Side-chain replacements in a minibinder against a UPF0033 domain

The binder covers a mixed surface of helix and loop on a UPF0033 domain-containing protein from Eubacteriales. Two target helices present nonpolar side chains alongside polar and charged ones, next to a loop with two prolines and a second, polar loop.

Target sequence: MEVKDLDCLYEPCPIPLVRASQELKKMKTGDIVVLHSDQSCIGVMAEEWAKQNNYEIKVIEVDNGEWEVYIQK

Starting minibinder, 77 residues: SPEAARAAAYRKVKGLIKDVIEVAAEGKSPKAAKSYRSLKRAQKIVDDNPDIPLDDNLLMITFLQILLRLLKSEKAQ

Here is the predicted structure of the unmutated complex.
Amino acid sequence: MEVKDLDCLYEPCPIPLVRASQELKKMKTGDIVVLHSDQSCIGVMAEEWAKQNNYEIKVIEVDNGEWEVYIQK
Amino acid sequence: SPEAARAAAYRKVKGLIKDVIEVAAEGKSPKAAKSYRSLKRAQKIVDDNPDIPLDDNLLMITFLQILLRLLKSEKAQ
């Protein structure tokens, strides 16, 4: 299991998720991408996307206005 | 042709960004306001980068359609 951390602070929606999807394409089943974002739209978009793809997902607010999104392939 | 497909996807991304911005601009929630500002910045990035690869444009289309549906659902509530 590999974990790839992506620093997506200040990147607008939908760009962090495009980056995450491209990383997941390079990764194996069970590997995890962790997005760090300050865009509140990221979590709700990621949850719907993960549901559509059967990815496991966890969205954690780690500070006021900052989120970590864990997406497992 | 591969370039025609890329250019078509690029134009669709630009159109979808406009659509989501329009819906976000009509919303009154903090989520709609934050989405509006985020998408205006995304619009500038996309406009400034016409050579975005096809795969990236296709992913942007997917995510923009998700956001559009979410914002429209919020307005319907």
């Amino acid at each position: 299991m590999e974990v790839k951390d992506l620093d997506c602070l200040y990147e607008p929606c939908p760009i962090p998720l495009v980056r995450a999807s491209q990383e997941l394409k390079k990764m194996k089943t069970g590997d995890i991408v962790v997005l760090h974002s300050d865009q509140s739209c990221i979590g709700v978009m990621a949850e719907e996307w993960a549901k559509q793809n059967n990815y496991e997902i966890k969205v954690i607010e780690v500070d006021n206005g900052e989120w970590e999104v864990y997406i497992q392939k | 042709s591969p370039e025609a497909a890329r250019a078509a996807a690029y134009r669709k991304v630009k159109g979808l960004i406009k659509d989501v911005i329009e819906v976000a601009a009509e919303g009154k929630s903090p989520k709609a306001a934050k989405s509006y500002r985020s998408l205006k910045r995304a619009q500038k990035i996309v406009d400034d980068n016409p050579d975005i690869p096809l795969d990236d444009n296709l992913l942007m289309i997917t995510f923009l359609q998700i956001l559009l549906r979410l914002l429209k659902s919020e307005k319907a509530q």

All structures and binding effects here are computed estimates that still need experimental testing. Each mutant is made from, and compared with, the best design so far, which I call the reference. Replacements are always in the binder, and target residues are marked as such.

The complex with the D56T and L67Q mutant is likely far looser than with the starting design. In helix 3, D56 originally hydrogen-bonds to target Q22 and touches target V18, while L67 rests on target M45. The mutant cannot be placed reliably, so a cost from putting polar glutamine beside methionine is only an inference.

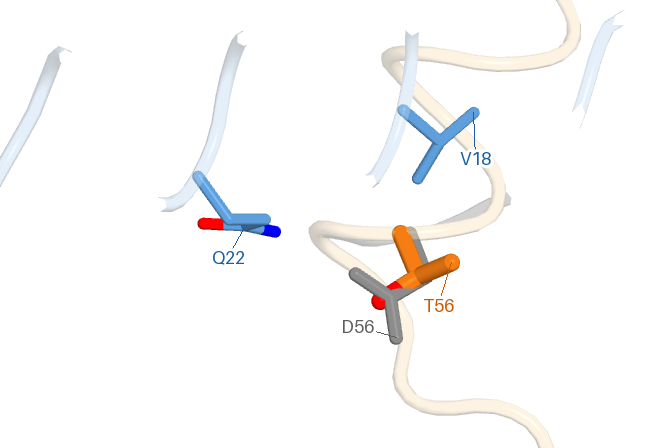
D56T overlaid on the earlier pose near target V18 and Q22, with the old side chain gray, the new one orange and target residues blue. These views use one predicted model apiece and draw its polar contacts as dashes; the text goes by what most predictions agree on, which may be fewer bonds.

Our model estimates that D56Y with L59D greatly boosts binding. Y56 keeps the contact with target V18 but loses its hydrogen bond. Where L59 simply lay against target V18, S21 and Q22, D59 hydrogen-bonds to the latter two and forms a salt bridge with target K25. Binder D55 also engages target Q22 and K25. An acid seems to suit this polar patch, though neither replacement is tested alone. Both enter the reference.

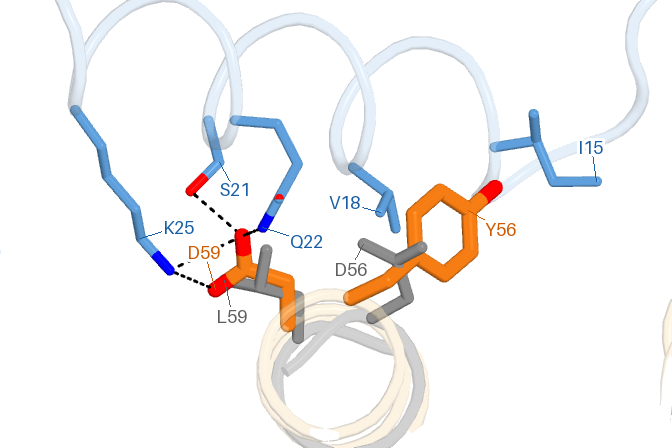
L59D and D56Y with target I15, V18, S21, Q22 and K25.

Carrying K34H, Y56T and F63S, the design is probably a much weaker binder than the reference. F63 spans target P14, L17, V18, S21, M45 and W49, whereas serine reaches only the proline. T56 just grazes target V18 and Q22. H34 adds hydrogen bonds to target Q39 and S40, apparently too little to offset the lost aromatic packing.

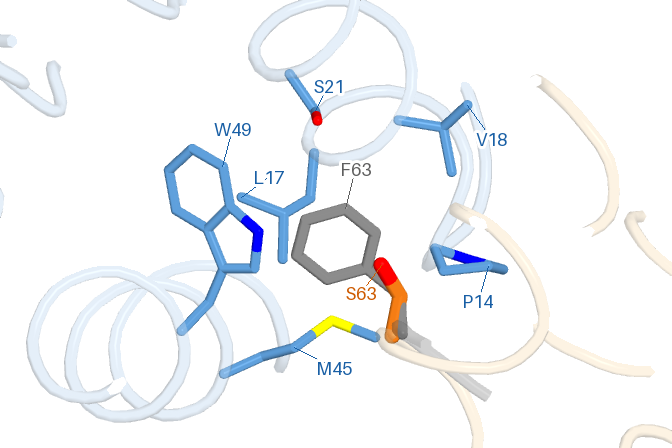
F63S with target P14, L17, V18, S21, M45 and W49.

D59S with L70G may render the binder far less potent at binding the target. No dependable structure emerges, but serine lacks the charge that pairs D59 with target K25, and glycine has no side chain to replace L70 against target V44 and M45. Either loss could matter.

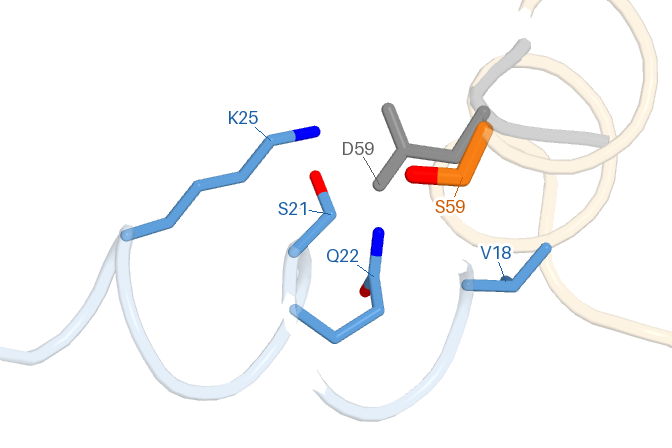
D59S overlaid on the earlier pose beside target V18, S21, Q22 and K25.

With K31L, the complex is likely much tighter than with the reference. K31, in helix 2, has no lasting target contact, while leucine settles against target C41 and V44, probably extending the hydrophobic interface. Nearby, binder K34 now touches target C41 and hydrogen-bonds to target Q39. This mutant becomes the reference.

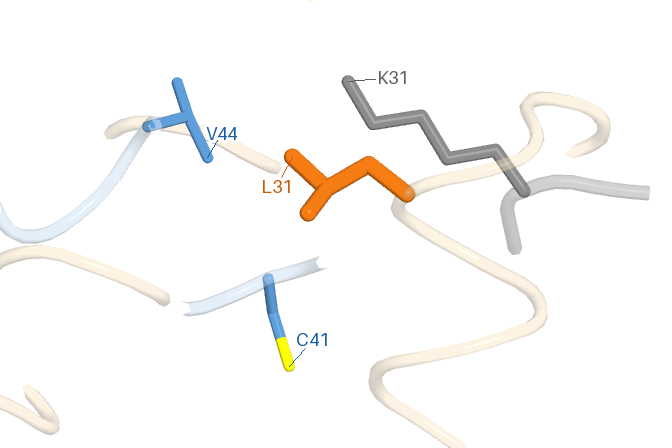
K31L with target C41 and V44, the old binder overlaid on the new pose.

The model estimates that K34G, F63A and L67F together diminish binding. G34 gives up the hydrogen bond to target Q39, and A63 retains only target P14 from the ring's broad footprint. F67 reaches beyond target M45 to target C13 and C41, but extra bulk there does not seem to make up for the losses.

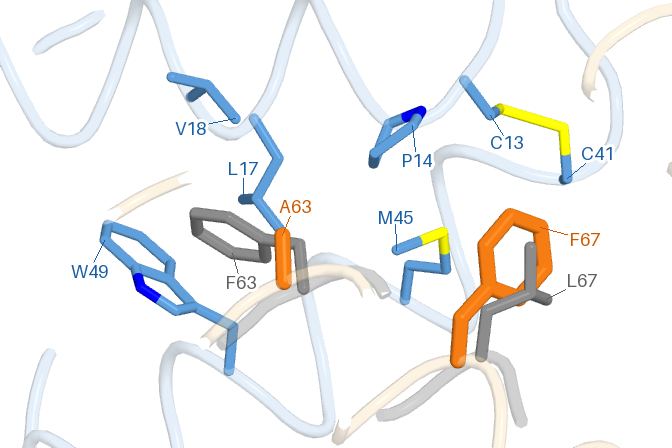
F63A and L67F with target C13, P14, L17, V18, C41, M45 and W49.

Carrying L64I, the design probably binds about as well as the reference. Both isomers sit against target P14 from helix 3, which may explain the tolerance, although a few contacts elsewhere drop away, including binder L31 with target V44. The reference keeps L64.

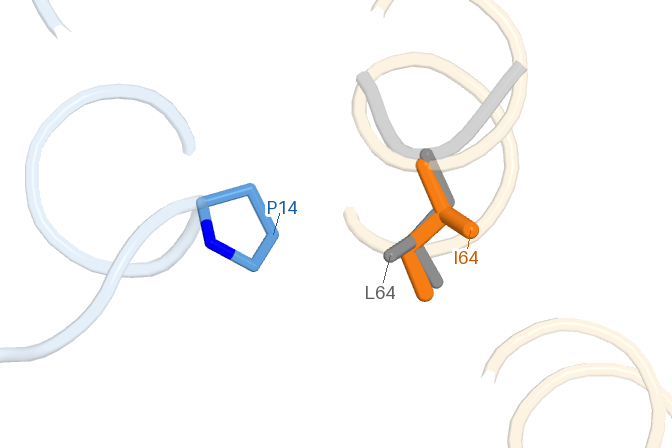
L64I beside target P14.

K34E with Y56T may leave the binder about equally potent at binding. E34 trades lysine's hydrogen bond to target Q39 for bonds to target S40, T56 loosens the contact with target V18, and binder R69 gains a salt bridge to target E48. These changes may be minor or may cancel, and neither replacement is kept.

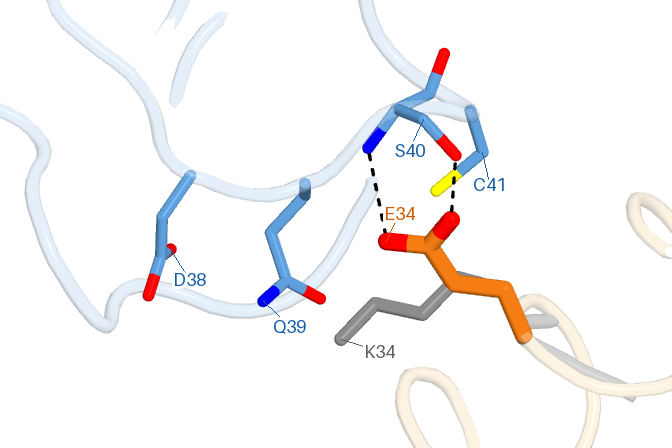
K34E with target D38, Q39, S40 and C41.

The complex bearing S38R and L70K is likely far looser. In the reference, S38 in helix 2 hydrogen-bonds to target Q39 and the backbone of target C13, and L70 lies against target V44, M45 and E48. The mutant's placement is uncertain. Arginine may crowd the loops, and lysine would bring charge to a partly hydrophobic patch.

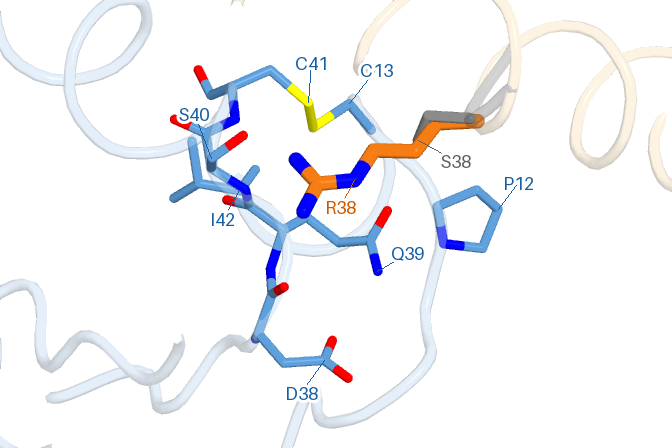
S38R overlaid on the earlier pose, among target residues including P12, C13, Q39 and C41.

By the model's estimate, L39P, R41N and L64G sharply reduce binding. They replace side chains that touch target C13, P12 and P14 respectively, with R41 also bonding to the backbone of target Y10. There is no trustworthy structure to inspect, but proline and glycine both tend to destabilize helices, so the fold itself may suffer.

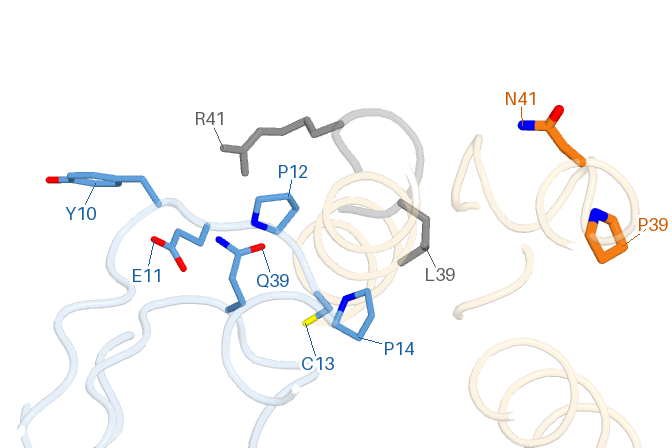
R41N and L39P overlaid on the earlier pose, with target Y10 through P14 and Q39.

With D55N, L64F and L67N, the design is probably a far weaker binder. N55 still bonds to target Q22 but loses the salt bridge to target K25. F64 and N67 keep their predecessors' partners, target P14 and M45, while binder K34 leaves target Q39. Lost charge, added bulk and an amide against methionine are all plausible costs.

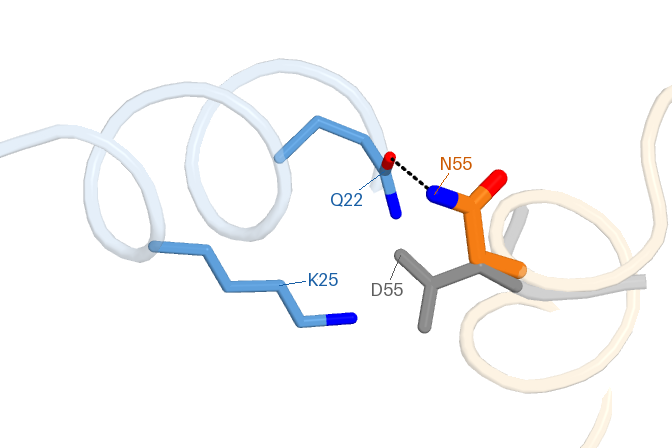
D55N with target Q22 and K25.

D55E with I66K may make the binder much less potent at binding. Glutamate preserves the charge that D55 offers target K25, but lengthens its reach. I66, in helix 3, nestles against target E48, W49 and Q52, and lysine might fit poorly there despite the nearby acid. This is conjecture, since the mutant has no reliable modelled position.

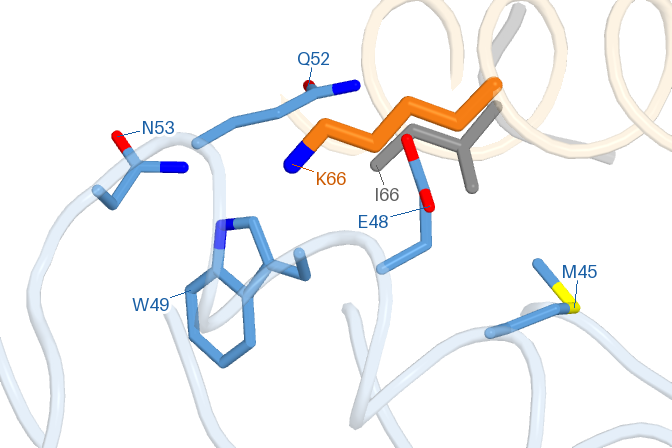
I66K overlaid on the earlier pose near target M45, E48, W49, Q52 and N53.

The Y56R complex is likely about as tight as the reference complex. Tyrosine rests on target V18, while arginine only brushes target V18, R19 and Q22. The ring therefore seems to contribute little, which suggests that L59D mattered more in their earlier pairing. Y56 stays.

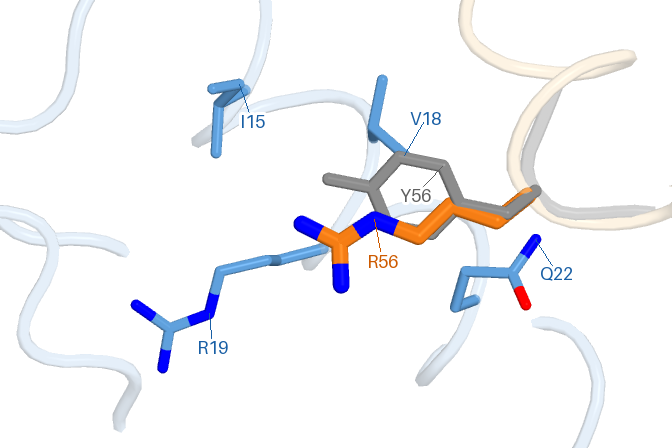
Y56R with target I15, V18, R19 and Q22.

Our model estimates that K34A, S38N and A42T, all in helix 2, boost binding. N38 keeps serine's hydrogen bonds and adds packing against target P12, C13, Q39 and C41. T42 exchanges alanine's contact with target P12 for a hydrogen bond to the backbone of target C13, while A34 loses the bond to target Q39. A closer fit to the loops may explain the net gain, and all three pass into the reference.

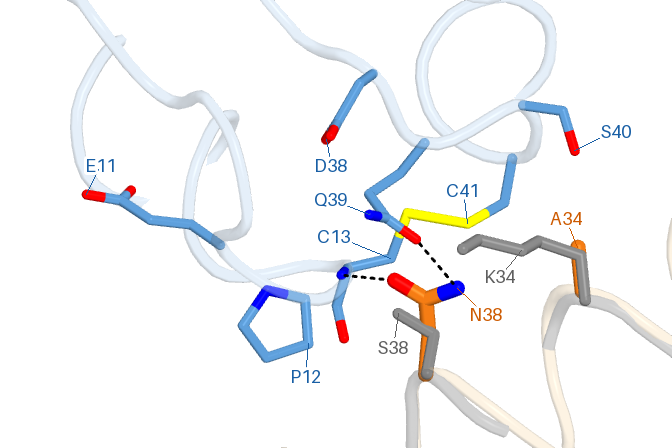
S38N and K34A with target E11 through C13 and D38 through C41.

Carrying L39F, I45T and D55S, the design is probably a much weaker binder. F39 gains contact with target C13 and P14, and S55 bonds to target Q22, which D55 only skims in this reference. However, T45 loses isoleucine's hold on target P12 and I15, and binder N38 loses its backbone bond to target C13. Those helix 2 losses plausibly outweigh the gains.

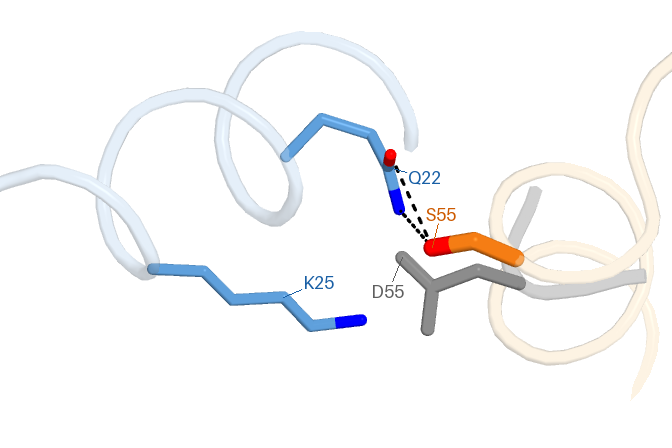
D55S with target Q22 and K25.

N38Y may render the binder less potent at binding. Tyrosine still touches target C13, Q39 and C41 and finds the backbone of target S40, but it forfeits asparagine's hydrogen bonds and its contact with target P12. This single replacement suggests that the site prefers a compact, well-placed polar group.

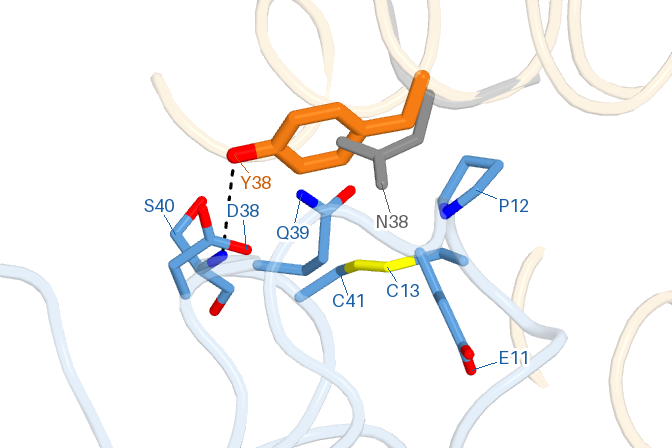
N38Y with target E11 through C13 and D38 through C41.

With N38M and R41Y, the complex is likely looser than with the reference. M38 touches only target Q39 and makes none of asparagine's hydrogen bonds. Y41 stays on target P12 but drops the bond to the backbone of target Y10. Packing alone appears a poor substitute along this loop.

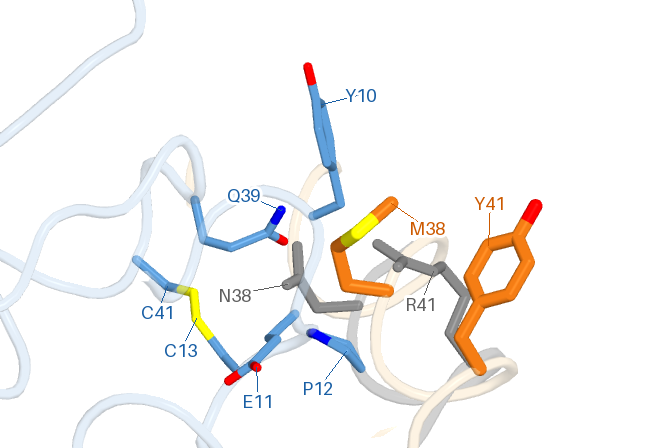
N38M and R41Y with target Y10 through C13, Q39 and C41.

The model estimates that N38Q with T42N greatly diminishes binding. Glutamine, one carbon longer, keeps the bond to target Q39 but misses the backbone of target C13. N42 retains threonine's bond to that backbone and touches target P12 and I15, while binder I45 loses target I15. The larger side chains may disturb a snug fit.

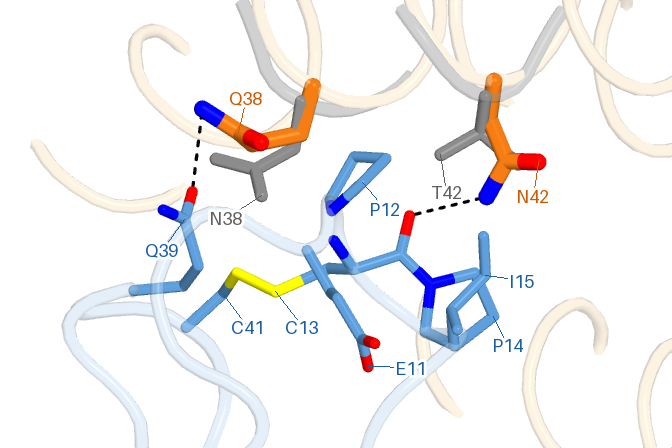
N38Q and T42N with target E11 through I15, Q39 and C41.

The best design overall carries K31L, K34A, S38N, A42T, D56Y and L59D. It is predicted to bind far better than the start, with a confidently modelled interface.

Final sequence: SPEAARAAAYRKVKGLIKDVIEVAAEGKSPLAAASYRNLKRTQKIVDDNPDIPLDYNLDMITFLQILLRLLKSEKAQ

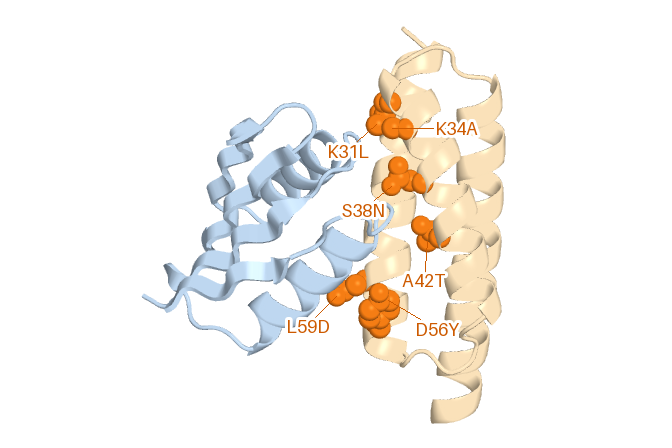
The final complex, with the target pale blue, the binder pale orange and side chains that differ from the start as orange spheres.

On binder helix 2, the predictions favor compact hydrogen-bonding groups flanked by hydrophobic ones. N38 and T42 address the backbone of target C13, and R41 that of target Y10. L31 covers target C41 and V44, and I45 covers target P12 and I15.

On helix 3, they favor an aromatic F63 stretching from target P14 to target W49, nonpolar side chains at 64, 66, 67 and 70, and an acid at 59 facing target S21, Q22 and K25. Binder positions 34 and 56 look more permissive. The predictions argue against longer side chains at 38, small or polar ones at the hydrophobic contacts, and proline or glycine within the helices, though most of that evidence comes from combined replacements.